# Sequence changes in a minibinder against a predicted Bacteroidota phosphoribosyltransferase

Target sequence: MFTNRSEAGRMLATRLRKYKNIPGVVLAVPRGGVPVAYEIAKELNIPLEVILVKKLGHPNNKEYAIGAVGLKDSFVLPHENVTQHYIETEIANIRERLKEMQISFMGDKEPQNLTGKTVILVDDGIATGNTILGTVQVLRKSQPYKIVLAVPVASQSAVEKLEPFVEEMVILLCPESFRSVGLFYSDFSQVSDEEVIHYLDKLNALKKIS

Starting minibinder: VKVIRRHRGDVNDPELEKLKAKAFLLAEEAEVAGSPEQKREKEREAREAIEEARRKLRELRRR

The predicted pose of the binder on its target:
């Protein structure tokens, strides 16, 4: 049981100290991943960014993902009865929304170039792992040196699913009984967009002092 | 506390990428399955694809 996301992040950061001062980036899954990732980025003295990826849904059932879309990269898997026109149109629509979110969270800052860097991908917990799976597939398009998945809590099934897709996983709790991420936190209040921006600004202020 | 490590490096193998794609699609099919039985079937198939990807990855590391 964690008190809150910040406590979980501090605990997780101690397990990641071998990455202190390396060429790397901490990528937080918004919004809940941000308070966790802030503590990690602060401890490791490496940049923090928000990772923006949305699933590309099937035209006849948007809950059925046939790919994933990021700011610069995407992956789409072959699927019968899905036209190239739909794919291109939907990627463009999703990407426009992602660009708006990027500006809202990061302002006019350019995203880090991930090529050859260690990426530490962070969320507040993982239930099914399907969102993380899509996110990792998009991240591979940038050819990072390696991807480290770091979360305070994950289901055993999610861990098994994700293992072949990343170079390292660091998980504080992997319980046999998993109902939801929030059950492992005393305080699991919704994280607002304003809080996300605050953590990003707070980290930038700390770096200007050093 | 659980730490899982594998050899670093991005492995760019077409067969491995097919297995990863298969696992992704089967996992998504499980999320939209019409019955609990169909969901369990798709989850099993996804796990099999994941295990096959793991075997392929181990094979590639021996080269």
């Amino acid at each position: 049981m964690f008190t809150n996301r910040s406590e979980a992040g501090r605990m997780l950061a101690t397990r990641l100290r071998k990455y202190k001062n390396i060429p790397g980036v901490v990528l937080a899954v918004p919004r809940g991943g941000v308070p966790v990732a802030y503590e990690i980025a602060k401890e490791l003295n490496i940049p923090l960014e928000v990772i923006l990826v949305k699933k590309l849904g099937h035209p006849n059932n948007k809950e059925y993902a046939i790919g994933a879309v990021g700011l610069k990269d995407s992956f789409v898997l072959p699927h019968e009865n899905v036209t190239q026109h739909y794919i291109e149109t939907e990627i463009a629509n999703i990407r426009e929304r992602l660009k708006e979110m990027q500006i809202s969270f990061m302002g006019d800052k350019e995203p880090q170039n991930l090529t050859g860097k260690t990426v530490i991908l962070v969320d507040d917990g993982i239930a099914t792992g399907n969102t993380i799976l899509g996110t990792v597939q998009v991240l591979r398009k940038s050819q990072p040196y390696k991807i480290v998945l770091a979360v305070p809590v994950a289901s055993q099934s999610a861990v098994e699913k994700l293992e072949p897709f990343v170079e390292e996983m660091v998980i504080l709790l992997c319980p046999e009984s998993f109902r939801s991420v929030g059950l492992f936190y005393s305080d699991f209040s919704q994280v607002s967009d304003e809080e996300v921006i605050h953590y990003l600004d707070k980290l930038n202020a700390l770096k200007k002092i050093s | 506390v659980k730490v899982i490590r594998r050899h670093r490096g991005d492995v760019n193998d077409p067969e491995l990428e097919k297995l990863k794609a298969k696992a992704f699609l089967l996992a998504e099919e499980a999320e939209v399955a019409g019955s609990p039985e169909q969901k369990r079937e798709k989850e099993r198939e996804a796990r099999e694809a994941i295990e096959e990807a793991r075997r392929k990855l181990r094979e590639l590391r021996r080269r």

All structures and binding changes here come from a model that predicts and scores each variant's interface, and none is measured.

## Step 1: K20A

K20, in the binder's second helix, rests against target F165. With alanine there, predicted affinity rises sharply. A20 still touches F165 and adds target Q137, while binder A21 and V11 gain contacts with target F75 and E167, respectively. A long, charged lysine probably fits poorly beside this partly hydrophobic surface. The K20A variant becomes the parent sequence.

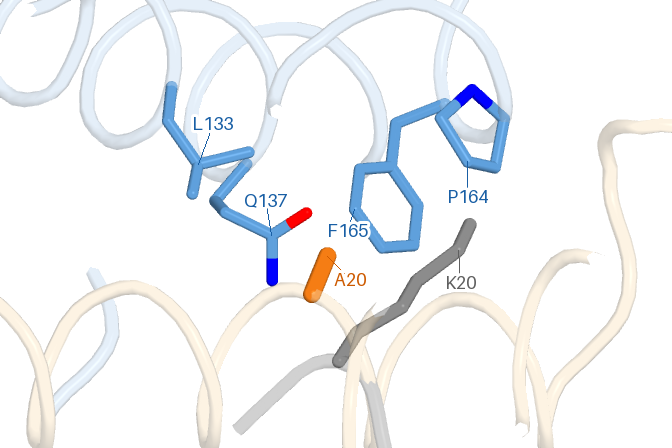
K20A near target L133, Q137, P164 and F165, with the old side chain gray, the new one orange and target residues blue. Dashes in these pictures mark polar contacts in a single prediction; the text counts only contacts that most of the models share.

## Step 2: R6N

Binder loop residue R6 forms a salt bridge with target E163 and a backbone hydrogen bond with E167. The asparagine variant ranks about level with the parent sequence and is not kept. N6 only grazes target E167 and E168, which suggests that the arginine's contacts bring little net benefit.

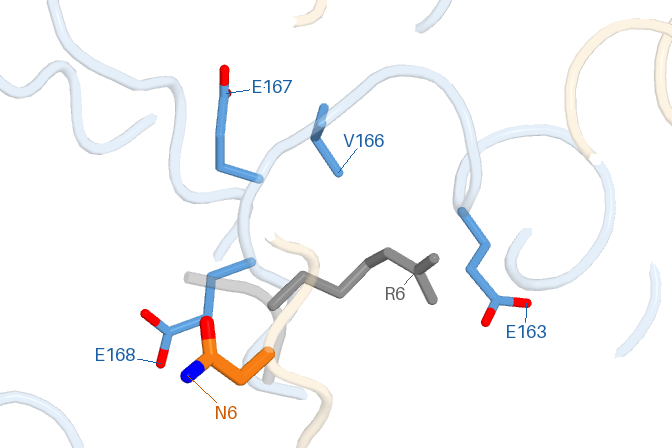
R6N beside target E163, V166, E167 and E168.

## Step 3: R5T

On the binder's strand, R5 makes a salt bridge with target E168 but also lies near the positive K18. Threonine leaves predicted binding much the same, so R5 stays. T5 hardly reaches the target; losing an attraction and a repulsion together may even out.

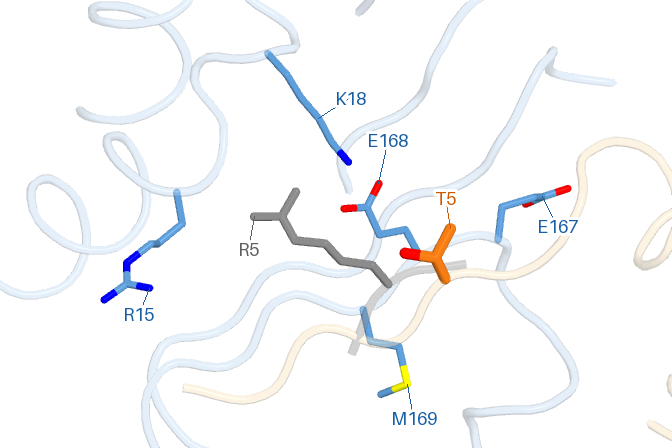
R5T with target R15, K18, E167, E168 and M169.

## Step 4: H7R

H7, in a binder loop, only brushes target E167. Arginine is neither superior nor inferior by the score, and the parent sequence stands. R7 stays just as loosely associated with E167, forming no salt bridge despite their opposite charges.

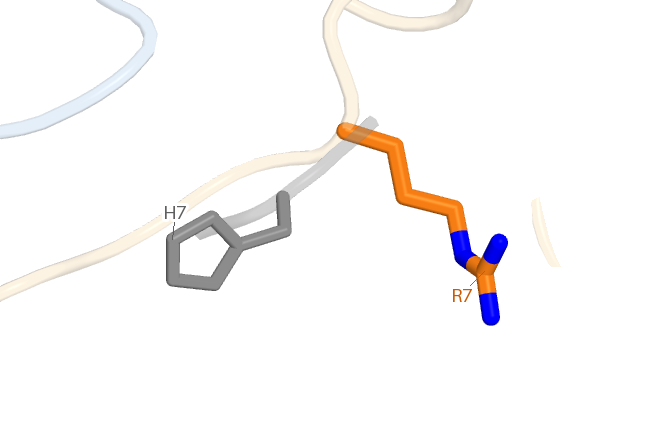
H7R, with the old binder laid onto the new pose.

## Step 5: L19I, A20Q and E29L

All three changes fall in the binder's second helix. L19 skims target F165, A20 sits against Q137 and F165, and E29 hydrogen-bonds to Y64. Predicted affinity falls, and the set is dropped.

I19 has no stable contact, Q20 adds target L133, and L29 touches Y64 without the hydrogen bond. Binder F24 also loses its hold on target N130. The helix may sit less snugly, but no single change can be blamed.

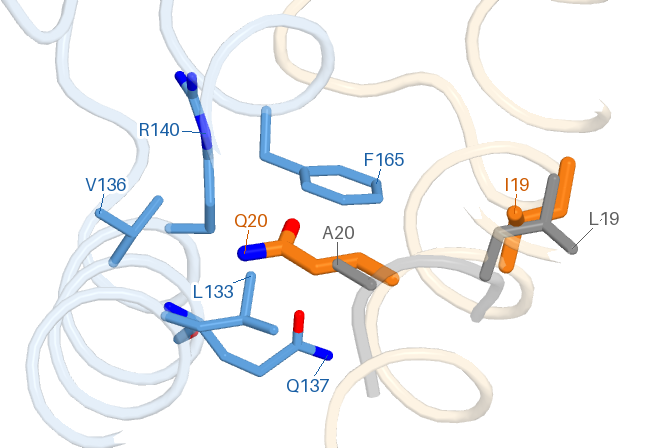
A20Q and L19I near target L133, V136, Q137, R140 and F165.

## Step 6: R5I

Isoleucine replaces the binder's strand arginine, which pairs with target E168 close to K18. The ranking barely moves, and the change is set aside. I5 lies against E168 with no charge pairing, again suggesting that the salt bridge is dispensable.

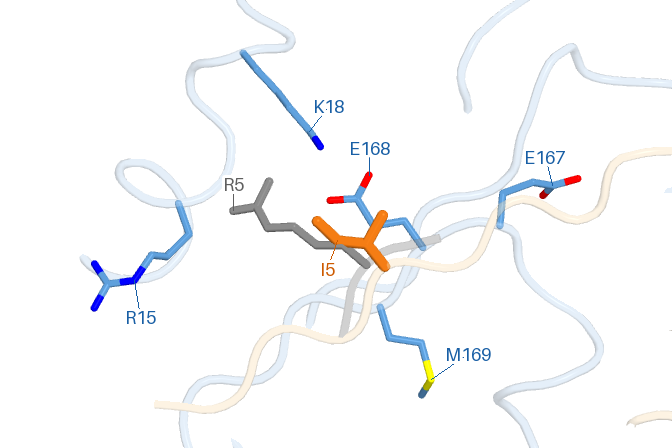
R5I among target R15, K18, E167, E168 and M169.

## Step 7: A20H

Binder A20 contacts target Q137 and F165. With histidine, predicted affinity holds steady, so alanine remains. H20 keeps both contacts, reaches target L133 and V136, and hydrogen-bonds to the L133 backbone. Since a ring fits here, lysine's drawback may be its charge or flexibility more than its bulk.

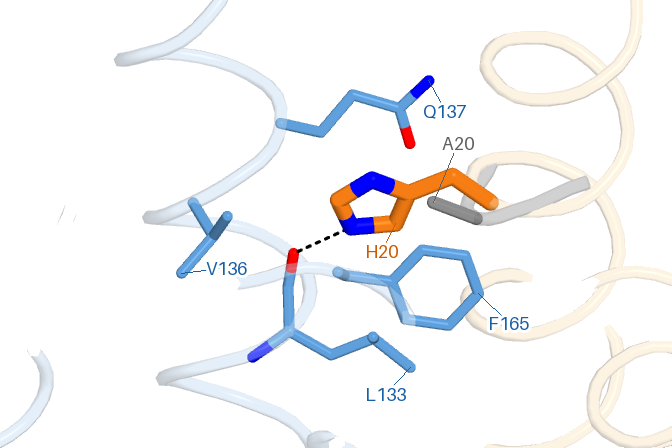
A20H beside target L133, V136, Q137 and F165.

## Step 8: E29A

E29, on the binder's second helix, leans on target Y64 and hydrogen-bonds to it. Trimming it to alanine is predicted neither to boost nor to diminish binding, and E29 is retained. A29 still touches Y64, so the hydrogen bond seems to matter little, and its loss alone is unlikely to explain step 5.

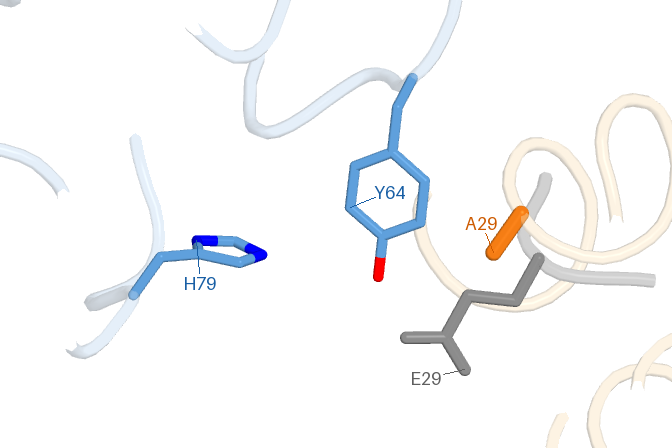
E29A with target Y64 and H79.

## Step 9: V1Q

The binder's first residue, V1, touches target L172 and shares a backbone hydrogen bond with it. Glutamine ranks about equally and is not adopted. Q1 makes only glancing contact with target L172 and L173, so this tip of the chain can apparently loosen at little cost.

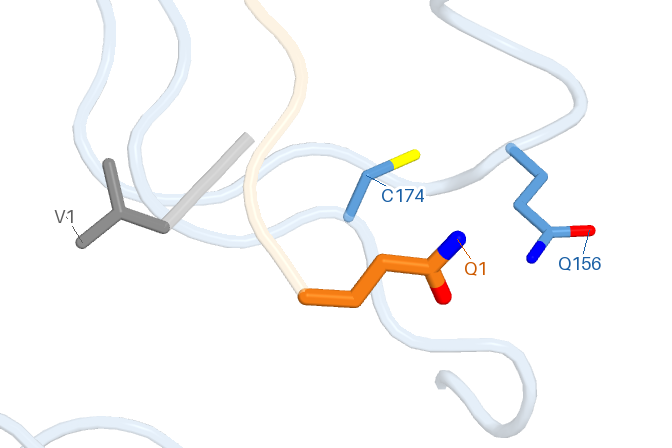
V1Q near target Q156 and C174, with the old binder overlaid on the new pose.

## Step 10: R5I, V11T and E29A

Binder R5 pairs with target E168, V11 in the first helix rests on target F165 and E167, and E29 bonds to target Y64. Changing all three leaves predicted binding about where it was, and the parent sequence continues.

I5 gains a backbone hydrogen bond with target M169, T11 hydrogen-bonds to target R140 and E167, and A29 nearly loses Y64. The new bonds may simply offset the lost contacts, since polar groups must give up water to pair.

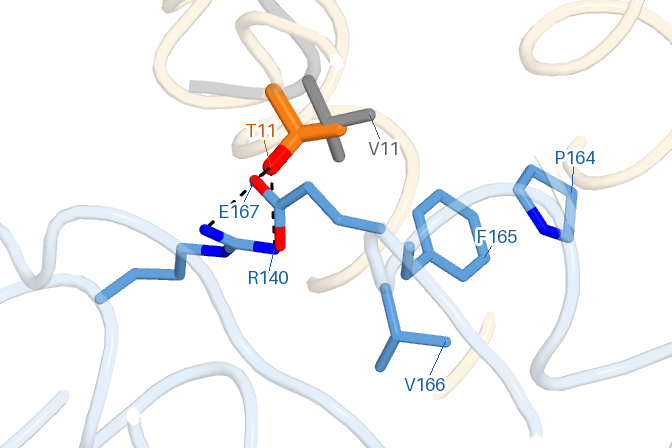
V11T with target R140, P164, F165, V166 and E167.

## Step 11: F24E

From the binder's second helix, F24 nestles among target K55, A65, G67, F75, N130, L133 and G134. Glutamate is predicted to diminish binding greatly, and the change is rejected. The model can no longer place the binder reliably, so no new contacts can be read. The likely cause is the exchange of an aromatic anchor for a charge in a largely nonpolar pocket.

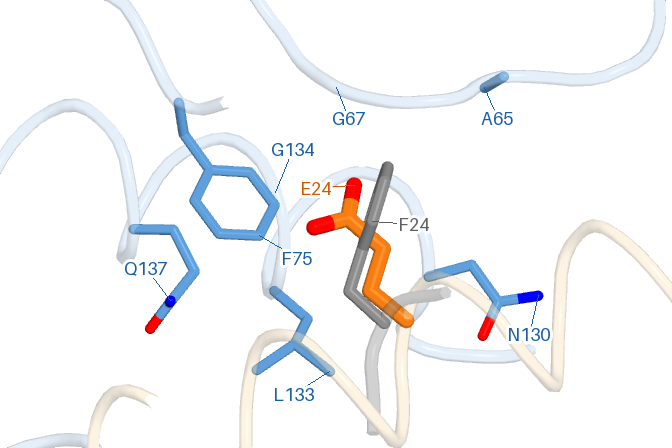
F24E with target A65, G67, F75, N130, L133, G134 and Q137.

## Step 12: K2Y

K2, on the binder's strand, makes backbone hydrogen bonds with target I171 and L172 and touches C174. Tyrosine is comparable by the score, so lysine stays. Y2 keeps only the L172 bond, and its ring finds no steady partner, suggesting that side-chain identity matters little here.

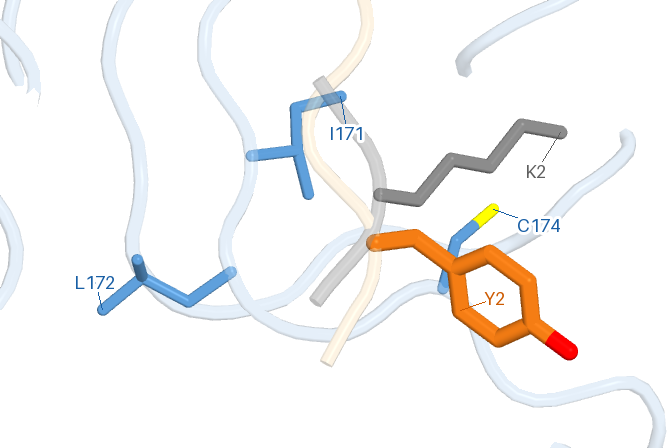
K2Y beside target I171, L172 and C174.

## Step 13: H7K, E17Q and A23L

Binder H7 lies at the fringe of target E167. In the second helix, E17 has a backbone hydrogen bond to target Q137, and A23 scarcely reaches target N130 and L133. With the three changes together, predicted binding is stronger, and this variant becomes the parent sequence.

L23 fits against target L133, K161 and F165, whereas K7 has no lasting contact and Q17 only skirts target Q137 and R140. Leucine filling a hydrophobic gap is a plausible explanation, but none of these changes is tested alone, so the credit belongs to the set.

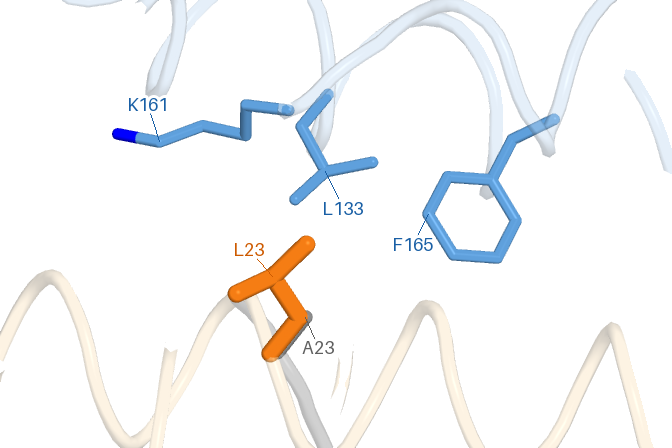
A23L with target L133, K161 and F165.

## Step 14: R6N

In the new parent sequence, binder R6 has a salt bridge with target E163 and hydrogen bonds to the backbones of E163 and E167. The asparagine variant ranks higher and is carried forward.

N6 gives up the salt bridge, keeps both hydrogen bonds and adds another to the backbone of target V166. Its short amide seems well suited to these exposed backbone groups. The same change is neutral in step 2, where N6 hardly engages, so the changes of step 13 may position the loop to use it.

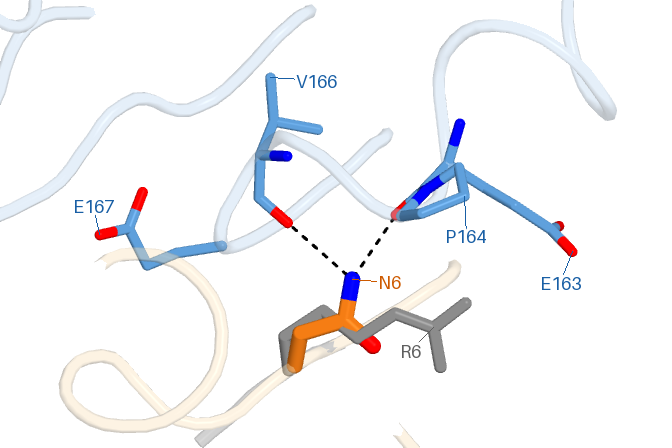
R6N near target E163, P164, V166 and E167.

## Step 15: R5I

Now next to N6, binder R5 still pairs with target E168 near K18. Isoleucine makes no appreciable difference to predicted affinity and is left out. I5 rests on E168 as in step 6, consistent with attraction and repulsion roughly cancelling for the arginine.

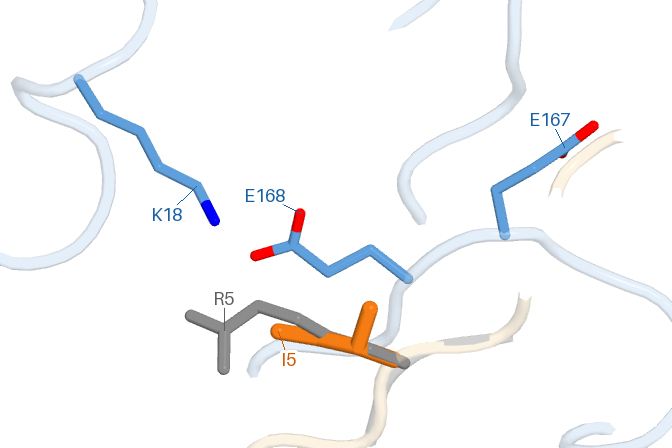
R5I beside target K18, E167 and E168.

## The design with R6N, H7K, E17Q, K20A and A23L

The best design is the variant from step 14, which ranks far higher than the start and has a confidently predicted interface.

Final sequence: VKVIRNKRGDVNDPELQKLAAKLFLLAEEAEVAGSPEQKREKEREAREAIEEARRKLRELRRR

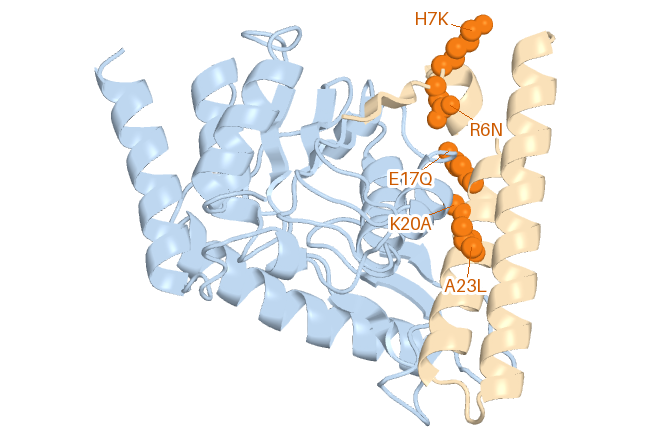
The final complex, with the target pale blue, the binder pale orange and side chains that differ from the start as orange spheres.

## What this target wants from a binder

The predictions favor a nonpolar face on the binder's second helix. Its anchor is F24, in the pocket lined by target A65, F75 and L133. Position 20 does well with alanine or histidine against target Q137 and F165, and the best design places leucine at 23, between target L133 and F165. Further along, binder E28 pairs with target K55, though no step tests it.

The binder's strand joins target M169 to L172 through backbone hydrogen bonds, and the side chains tried at positions 1, 2 and 5 make little difference. In the following loop, the predictions favor asparagine at 6, bonded to the target backbone, once K7, Q17 and L23 are present.

They disfavor glutamate at 24, lysine at 20, and the combination of L19I, A20Q and E29L. Overall, keeping charge off the nonpolar face appears to matter more for predicted binding than preserving the salt bridges at positions 5 and 6.